# Reading a nanobody interface on a bacterial Hpt domain, one mutant at a time

Our target is a bacterial Hpt domain, a helical protein of the kind that passes phosphoryl groups along signalling relays. Everything you'll see, structures and outcomes alike, is computed: binding is predicted from how a model scores the interface, and nothing has been measured.

The target's sequence: MSTWTPDDSLVPLDQDHLDVMTDGDREFAAELIEMYRIDTRQRLEILRTALDGMDWERVEREAHTIKGASSNVGTSLVRSVAFELEKLGHSASMDGAGQLLEQLIQEFARAEEALQAWLSRE

The binder is a nanobody, which usually grips its target through three loops, CDR1, CDR2 and CDR3. Residues are numbered sequentially along each chain, not by an antibody scheme.

The starting nanobody: QVQLVESGGGLVRPGGSLRLSCAASGSFSLFIRTGWYRQAPGKQRELVARITYFGRTAYADSVKGRFTISRDNAKNAVYLQMNSLKPEDTAVYYCNAFPLYVFMFFYWGQGTQVTVSS

Folding the sequences together gives this model.
């Protein structure tokens, strides 16, 4: 079984991207981050159920949506893992899908910590 | 692709009211931030009002107390209630939106004309 790992240059949060996106509007930033967290948590639960049921169209769709939201917020590692899972959903492949989902969950937790730290900056 | 469609513009006398609507079409349902801008002939486009997904609003000073922005997240739509209209409010009104899921930051509508005159 092959093992995929993300590009070494990727970080849990591209802070420069998020700085530009929010343009100093801290209330908007807090709302954007909270919406991202709620939405992504819900989709991760749907992904687990979809993967358990081998619902590959749902796996692809949910991973694609997580990838898009992560691109907007700058959570680059989550985006990268979501893209790999989207590709597995597209090809209807079990090869490493469970490991990718667990990795996605772990990277999302790291992203949440980075986002909270970013919000706490002065 | 998301398309934004404005409606509700028209001709109205000073002191009158209009309600603008902006609805999204396409495959997504969430806007993080939406708003209304306007552009009078020969002038730059200016912010009128904006509202975030959670309901936080901001208004241009020239419209405070007269205009109210609101949104219906279930319908993916935003509204601008315009009261006590003045000739200075004459402009093309555009809605814009910033969706969570689509990588493009801003979508713009085609605009709706509001004309305030005797």
């Amino acid at each position: 079984m092959s093992t995929w790992t993300p590009d070494d240059s990727l970080v849990p949060l591209d802070q420069d991207h998020l700085d530009v996106m929010t343009d100093g509007d801290r209330e908007f930033a807090a709302e954007l981050i909270e919406m991202y967290r709620i939405d992504t948590r819900q989709r991760l639960e749907i992904l687990r159920t979809a993967l358990d049921g081998m619902d590959w169209e749902r796996v692809e769709r949910e991973a694609h949506t997580i990838k898009g939201a992560s691109s907007n917020v700058g959570t680059s590692l989550v985006r990268s893992v979501a893209f790999e899972l989207e590709k597995l959903g597209h090809s209807a492949s079990m090869d490493g899908a469970g490991q990718l989902l667990e990795q996605l969950i772990q990277e999302f937790a790291r992203a949440e910590e980075a986002l909270q730290a970013w919000l706490s900056r002065e | 692709q998301v398309q934004l469609v404005e409606s509700g513009g028209g001709l109205v006398r000073p002191g009158g009211s209009l309600r603008l609507s902006c609805a999204a079409s396409g495959s997504f349902s969430l806007f993080i931030r939406t708003g209304w801008y306007r552009q009078a002939p020969g002038k730059q486009r200016e912010l009128v009002a904006r509202i975030t997904y959670f309901g936080r609003t901001a208004y241009a000073d020239s419209v405070k107390g007269r205009f109210t922005i609101s949104r219906d997240n279930a319908k993916n739509a935003v509204y601008l209630q315009m009261n006590s209209l003045k000739p200075e409010d004459t402009a093309v009104y555009y809605c814009n939106a910033f969706p969570l899921y689509v990588f493009m930051f801003f979508y713009w509508g085609q605009g709706t004309q509001v004309t305030v005159s005797s």

How does it sit? The model gives no placement we can trust, so we can't yet say which residue touches what. This design is our first baseline. Each mutant is compared with the baseline of the moment and replaces it only if predicted to be better. Try guessing each outcome as we go.

## Mutant 1: F54L/R56S/F98N

Two changes fall in CDR2 and one in CDR3. F54L shortens an aromatic side chain, R56S removes a positive charge, and F98N swaps an aromatic for a polar amide. The old contacts are unknown.

The binder with F54L/R56S/F98N is predicted to underperform the baseline, which stays. The mutant has no reliable pose either, so contacts can't explain the drop or divide the blame.

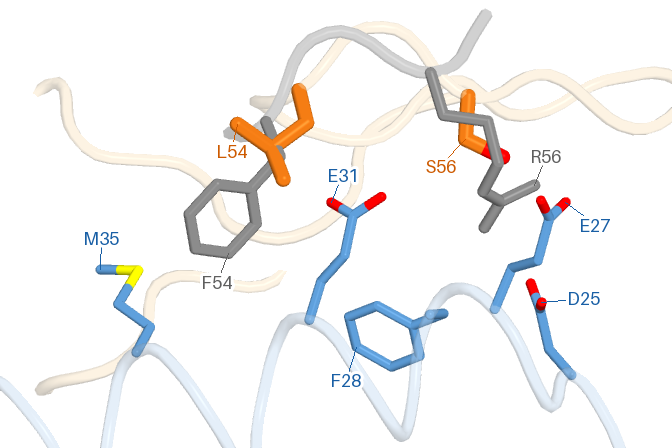
Close-up of F54L and R56S near target residues D25, E27, F28, E31 and M35, with the old side chains gray, the new ones orange and the target's residues blue. These views use one predicted model apiece and draw its polar contacts as dashes; the discussion ignores those that don't recur across predictions.

## Mutant 2: R56H/Y101E

R56H, in CDR2, puts a weaker base in place of arginine. Y101E, in CDR3, trades an aromatic ring for a negative charge. The old contacts are still unknown.

From what the model says, R56H/Y101E likely diminishes binding, and the baseline stays. Again there is no dependable pose, and so no contact-based reason.

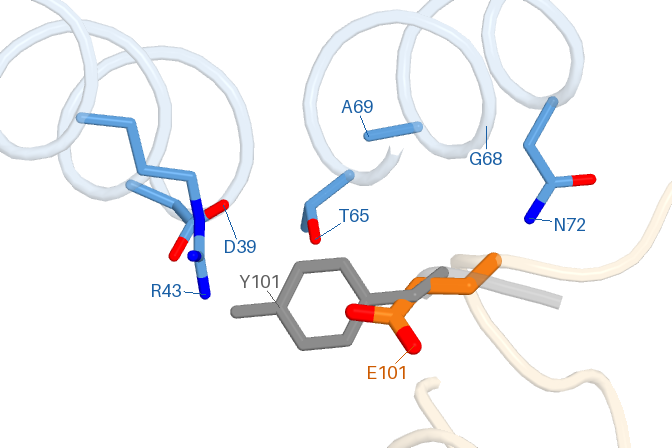
Close-up of Y101E near target residues D39, R43, T65, G68, A69 and N72.

## Mutant 3: A58F/F98N/L100F/V102R

A58F enlarges a CDR2 side chain. The other three changes are in CDR3: F98N again, L100F, which makes an aliphatic residue aromatic, and V102R, which adds a positive charge. What the old residues touched is unknown.

Benchmarked against the baseline, the A58F/F98N/L100F/V102R variant ranks higher for predicted binding, and all four changes carry forward. Now we can read contacts. F100 packs against the target's L32, M35, Y36, D39 and A69, while R102 only grazes N72. F58 and N98 hold nothing steadily. A large aromatic probably suits that mostly hydrophobic patch, though the gain belongs to the set.

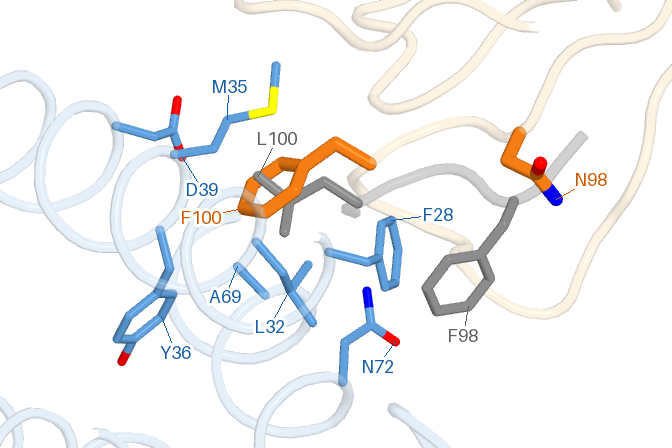
Close-up of F98N and L100F near target residues F28, L32, M35, Y36, D39, A69 and N72.

## Mutant 4: T52F/R56M

Both changes are in CDR2. In the baseline, T52 hydrogen-bonds to and packs on the target's E31, and R56 packs on E27 and E31 and forms salt bridges with both. T52F and R56M replace these polar side chains with hydrophobic ones.

Against the baseline, T52F/R56M is predicted to leave the binder about unchanged, so neither change is kept. F52 packs on F28 and E31, M56 packs on E27, and F54's backbone gains a hydrogen bond to E31. The new packing may roughly offset the lost salt bridges.

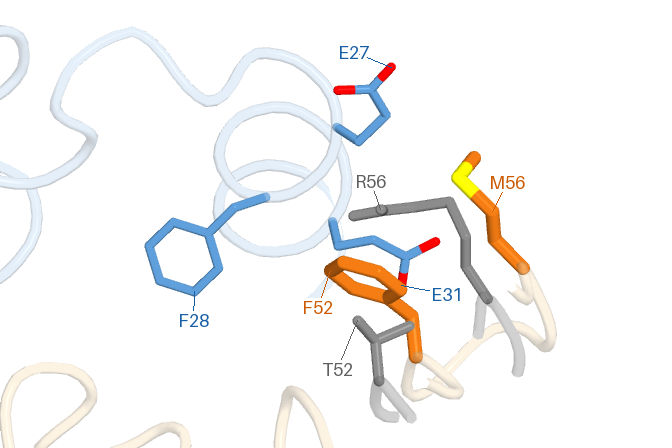
Close-up of T52F and R56M near target residues E27, F28 and E31.

## Mutant 5: F54N/R56H/M104L

F54 packs on the target's E31, E34, M35 and I38. R56 has its salt bridges to E27 and E31, and M104, in CDR3, packs on M21. F54N brings in a polar amide, R56H a weaker base, and M104L a branched hydrophobic.

Relative to the baseline, F54N/R56H/M104L is predicted to bind far worse, and the baseline stays. The pose is no longer trustworthy. Asparagine is likely a poor stand-in for phenylalanine beside M35 and I38, but the three changes can't be separated.

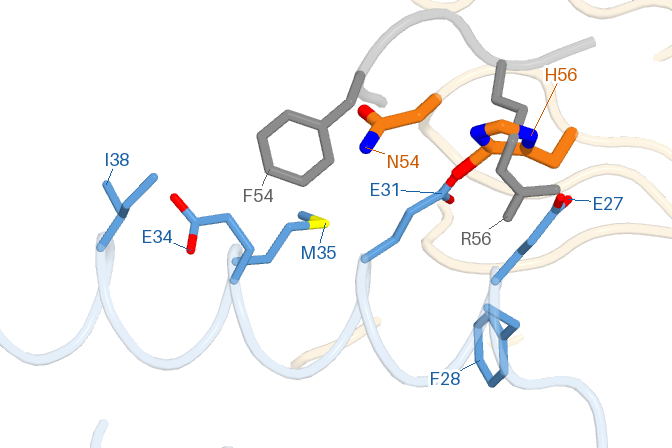
Close-up of F54N and R56H near target residues E27, F28, E31, E34, M35 and I38.

## Mutant 6: T52L/Y53V/R56F

Three CDR2 changes. T52 hydrogen-bonds to E31, Y53 packs on M35, and R56 pairs with E27 and E31. All three become hydrophobic: leucine, valine and phenylalanine.

For T52L/Y53V/R56F, predicted binding to the target is higher, and all three changes carry forward. L52 packs on E27, F28 and E31, and F56 packs on E27. The backbones of V53, F54 and F56 all hydrogen-bond to E31. Elsewhere, R50 gains a salt bridge with the target's D25, and that new charge pairing may help make up for the ones lost at R56.

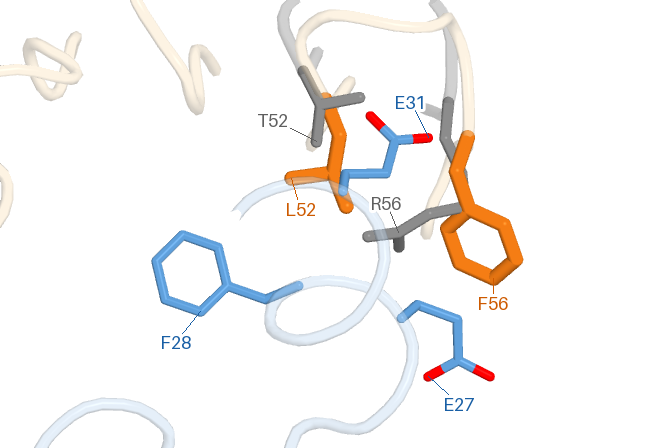
Close-up of T52L and R56F near target residues E27, F28 and E31.

## Mutant 7: V53A/F54Y/R102L

V53 reaches E31 through its backbone. F54 does too, and its ring packs on E31, E34, M35 and I38. R102 just brushes N72. V53A trims a side chain, F54Y adds a hydroxyl, and R102L removes a charge.

The binder with V53A/F54Y/R102L is predicted to underperform the baseline by a wide margin; the baseline stays. No pose holds up. Tyrosine's extra hydroxyl may be unwelcome near M35 and I38, but that remains a guess.

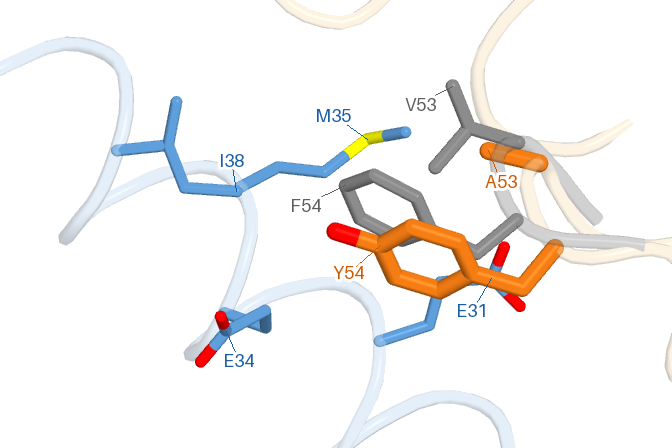
Close-up of V53A and F54Y near target residues E31, E34, M35 and I38.

## Mutant 8: L52S/F56S/F103E

L52 packs on E27, F28 and E31. F56 packs on E27, with a backbone hydrogen bond to E31. F103, in CDR3, packs on M21, F28, L32 and N72. Two hydrophobics become serine and the third becomes a glutamate.

From what the model says, L52S/F56S/F103E likely diminishes binding greatly, so the baseline stays. The pose is lost. In the baseline's arrangement, a charged E103 would probably sit poorly against M21, F28 and L32.

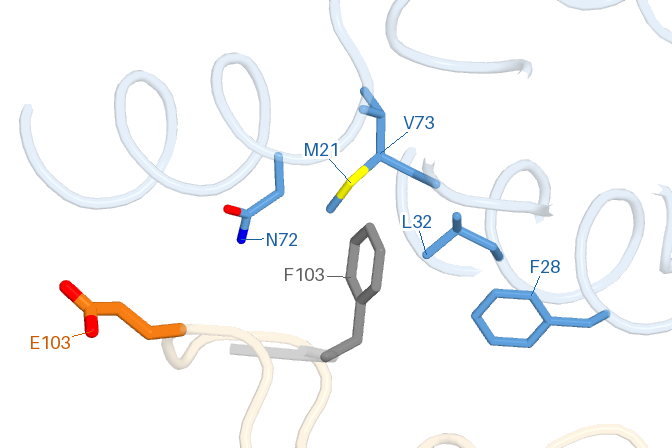
Close-up of F103E, laid onto the earlier design's pose, near target residues M21, F28, L32, N72 and V73.

## Mutant 9: F54I/Y101A

F54 fills its place by E31, E34, M35 and I38. Y101 hydrogen-bonds to D39 and R43, packs on D39, T65 and A69, and adds a backbone hydrogen bond to N72. F54I gives up a ring, and Y101A gives up both ring and hydroxyl.

Benchmarked against the baseline, the F54I/Y101A variant ranks far lower for predicted binding, and the baseline stays. There is no firm pose. Alanine can't make tyrosine's side-chain hydrogen bonds, a likely part of the loss.

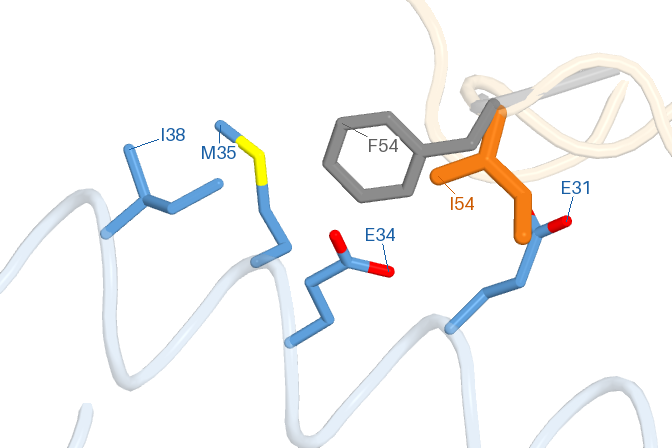
Close-up of F54I, laid onto the earlier design's pose, near target residues E31, E34, M35 and I38.

## Mutant 10: R33K/L52Y/F54L/R102S

R33, in CDR1, packs on F28. L52 packs on E27, F28 and E31, F54 has its usual contacts, and R102 grazes N72. The changes are R33K, L52Y, F54L and R102S.

Against the baseline, R33K/L52Y/F54L/R102S is predicted to leave a poorer binder, and the baseline stays. This pose is readable. Y52 gains a hydrogen bond to D25, V53 now packs on M35, and F56 on E31. But K33 loses F28, and L54 loses M35 and I38. The smaller leucine probably fills less of that hydrophobic spot.

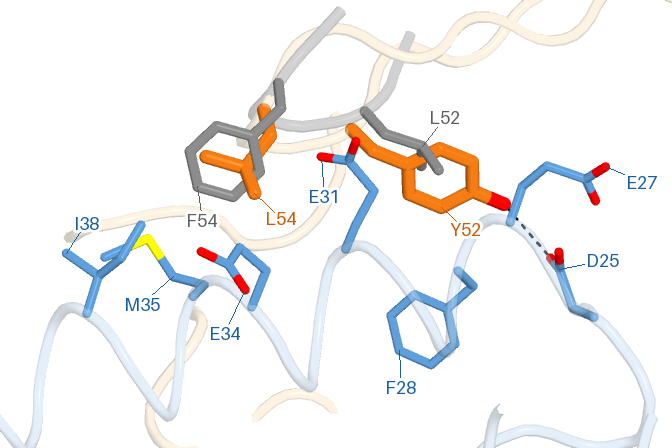
Close-up of L52Y and F54L near target residues D25, E27, F28, E31, E34, M35 and I38.

## Mutant 11: V53N/F56N/Y101K

V53 and F56 both reach E31 by backbone, and F56 also packs on E27. Y101 bonds to D39 and R43 and packs on D39, T65 and A69. Two asparagines and a lysine come in.

Relative to the baseline, V53N/F56N/Y101K is predicted to bind far worse; the baseline stays. The pose dissolves. K101 would bring a positive charge near the target's R43, a plausible source of repulsion.

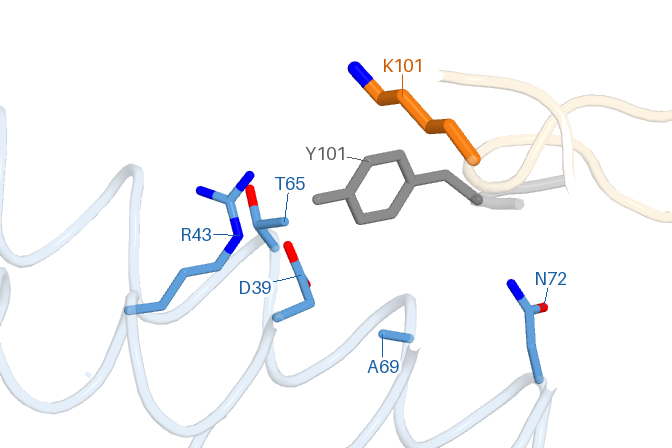
Close-up of Y101K, laid onto the earlier design's pose, near target residues D39, R43, T65, A69 and N72.

## Mutant 12: I32V/R33A/F54R

I32, in CDR1, packs on F28, L32 and M35. Its neighbour R33 packs on F28, and F54 on E31, E34, M35 and I38. I32V and R33A trim side chains, while F54R introduces a charge.

For I32V/R33A/F54R, predicted binding to the target is far lower, and the baseline stays. No credible pose remains. Arginine might like the glutamates, but it probably can't replace phenylalanine's packing on M35 and I38.

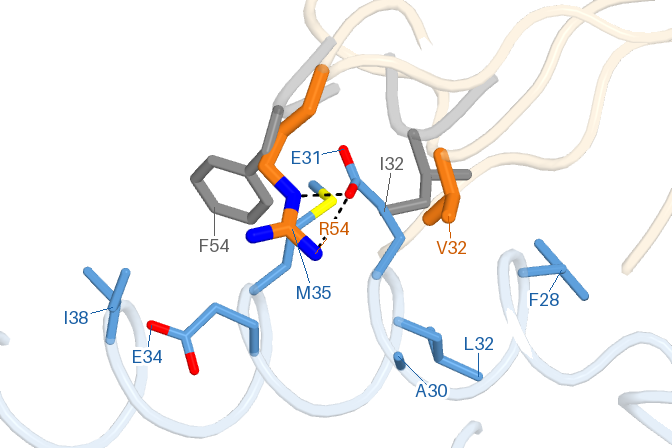
Close-up of I32V and F54R near target residues F28, A30, E31, L32, E34, M35 and I38.

## Mutant 13: L52I/F56Y

L52 packs on E27, F28 and E31, and F56 on E27, with its backbone bonded to E31. Both changes look mild: leucine to isoleucine, phenylalanine to tyrosine.

The binder with L52I/F56Y is predicted to underperform the baseline severely, and the baseline stays. The pose is unreliable, and nothing in the contacts explains so large a drop.

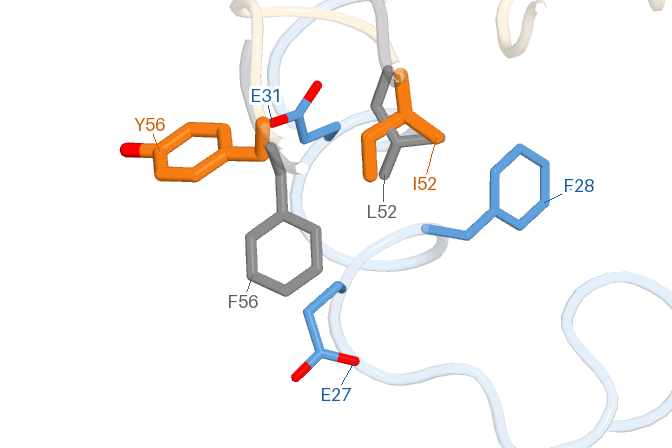
Close-up of L52I and F56Y, laid onto the earlier design's pose, near target residues E27, F28 and E31.

## Mutant 14: I32Q/L52V/V53I/F100G

I32 packs on F28, L32 and M35, L52 on E27, F28 and E31, and F100 on L32, M35, Y36 and D39. V53 offers its backbone to E31. I32Q adds polarity, L52V and V53I reshape aliphatics, and F100G removes a whole side chain.

From what the model says, I32Q/L52V/V53I/F100G likely diminishes binding greatly; the baseline stays. The pose is gone. Glycine has no side chain to cover F100's patch, which probably matters.

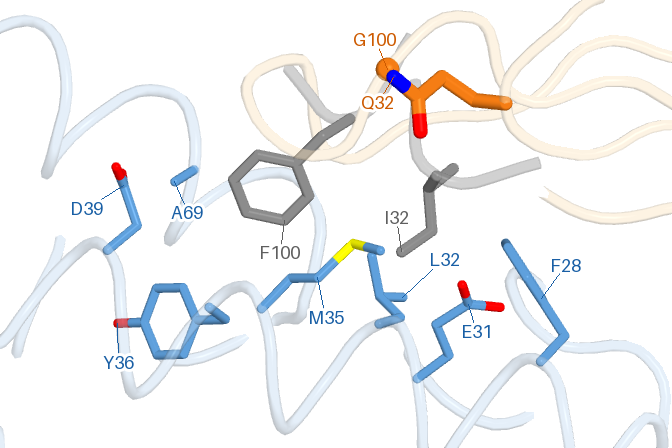
Close-up of I32Q and F100G near target residues F28, E31, L32, M35, Y36, D39 and A69.

## Mutant 15: F31I/R33A/F56S

F31, in CDR1, touches nothing steadily. R33 packs on F28. F56 packs on E27 and bonds to E31 through its backbone. The changes are F31I, R33A and F56S.

Benchmarked against the baseline, the F31I/R33A/F56S variant ranks higher for predicted binding, and all three changes carry forward. I31 and A33 hold no steady contact. S56 keeps the backbone bond to E31 and adds one from its side chain. A small polar residue may suit that glutamate, though no single change can claim the gain.

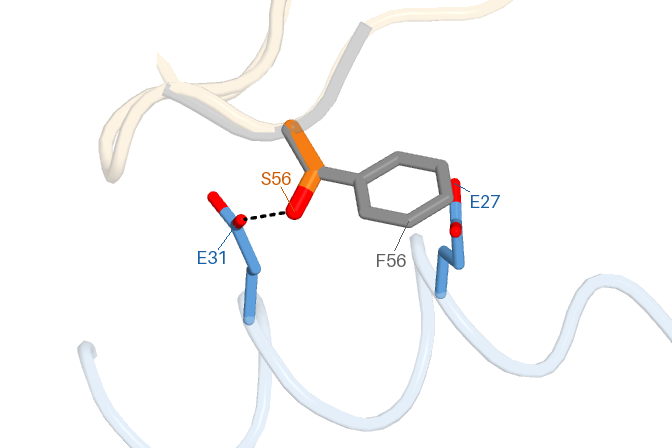
Close-up of F56S near target residues E27 and E31.

## Mutant 16: L52S/F103E

L52 packs on E27, F28 and E31, and F103 on M21, F28, L32 and N72. Both changes appeared in Mutant 8, but the baseline now carries I31, A33 and S56.

Against the baseline, L52S/F103E is predicted to leave a better binder, and both changes carry forward. The pose shifts. S52 hydrogen-bonds to E31 and packs on F28, while E103 merely skims S71 and N72. A33 now packs on F28, as does R50, which also bonds to M21's backbone. The backbone bonds from V53 and F54 to E31 disappear. The new polar contacts may outweigh those losses. Mutant 8's three changes now sit together beside I31 and A33, so context evidently matters.

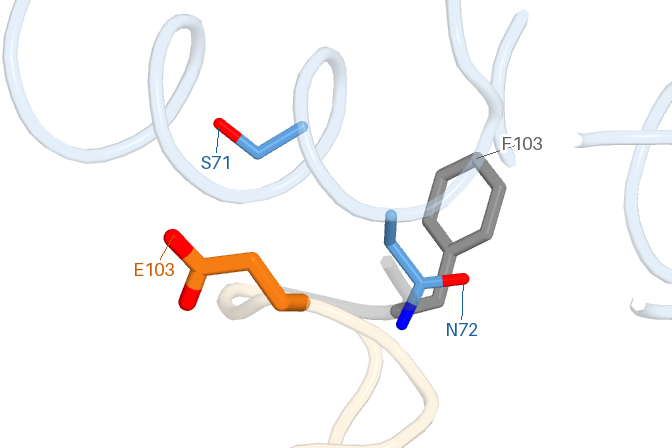
Close-up of F103E, with the old binder laid onto the new pose, near target residues S71 and N72.

## Mutant 17: I32V/V53S/M104G

I32 packs on F28, L32 and M35, and M104 on H17 and M21. V53 no longer has a steady contact. I32V trims, V53S adds polarity, and M104G removes a side chain.

Relative to the baseline, I32V/V53S/M104G is predicted to bind worse, and the baseline stays. V32 loses L32, G104 loses both its partners, and F105 lets go of V20. R102 trades its backbone bond to N72 for one to G68. Less hydrophobic cover is the likely cost.

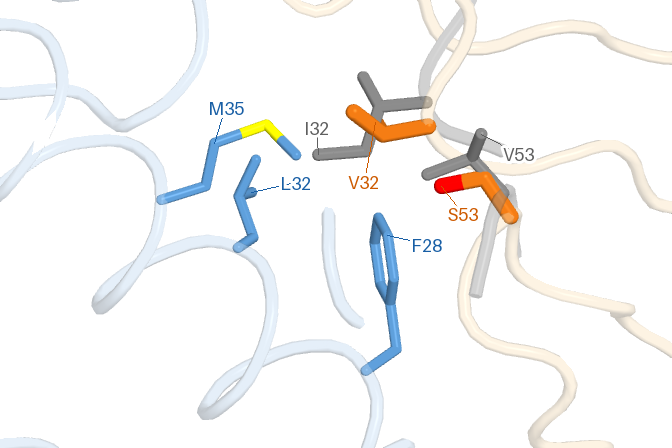
Close-up of I32V and V53S near target residues F28, L32 and M35.

## Mutant 18: F58Y/F100A/Y101H

F58 packs on G24 and D25, F100 on L32, M35, Y36, D39 and A69. Y101 bonds to D39 and R43 and packs on both, along with T65 and A69. The changes are F58Y, F100A and Y101H.

For F58Y/F100A/Y101H, predicted binding to the target is far lower, and the baseline stays. No solid pose survives. Alanine is probably too small to fill F100's place, though the other changes may contribute.

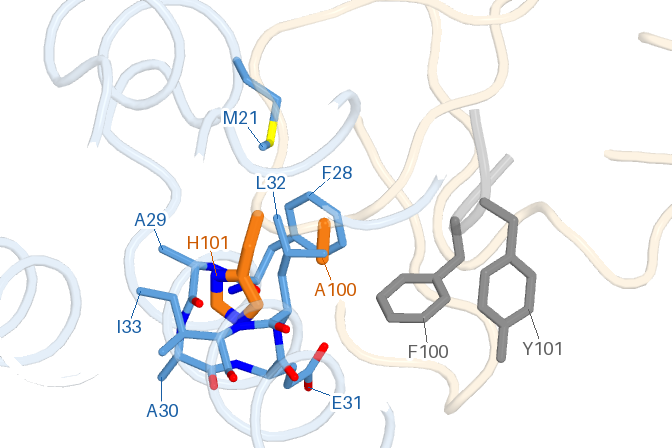
Close-up of F100A and Y101H, laid onto the earlier design's pose, near target residues M21, F28, A29, A30, E31, L32 and I33.

## What this target wants from a binder

Mutant 16 is the overall best. It is predicted to be far better than the start, with a confident modelled interface.

The best design's sequence: QVQLVESGGGLVRPGGSLRLSCAASGSFSLIIATGWYRQAPGKQRELVARISVFGSTFYADSVKGRFTISRDNAKNAVYLQMNSLKPEDTAVYYCNANPFYREMFFYWGQGTQVTVSS

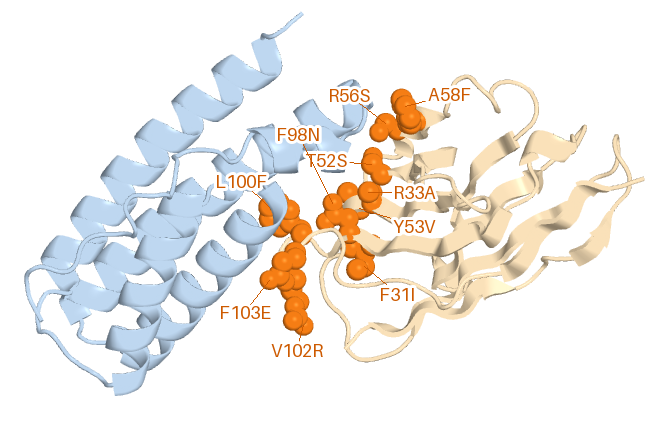
The whole final complex, with the target pale blue, the binder pale orange, and the side chains that differ from the start shown as orange spheres.

The predictions favor a hydrophobic core with polar contacts around it. At 100, they favor a large aromatic against L32, M35, Y36 and A69; both mutants that cut F100 down to glycine or alanine fall far behind. At 54, phenylalanine sits on E31 and M35, and every mutant that replaces it ranks lower. I32 supports the same patch, with M104 and F105 covering H17, M21 and V20 nearby. Replacements at these positions always came with other changes, so treat them as strong hints, not proof.

Around the core, charge and polarity count. Y101 serves D39 and R43 with both ring and hydrogen bonds, and none of its four replacements helps. R50 pairs with the acidic D25, and N98 bonds to N72. Near E31, small serines at 52 and 56 are favored in the final setting, although hydrophobics there also did well earlier, and serines failed in other company.

What to avoid, then, is shrinking F100, swapping out F54 or Y101, or trimming several hydrophobic contacts at once. And judge a change in its context: L52S and F103E sit in a losing mutant and in the best one.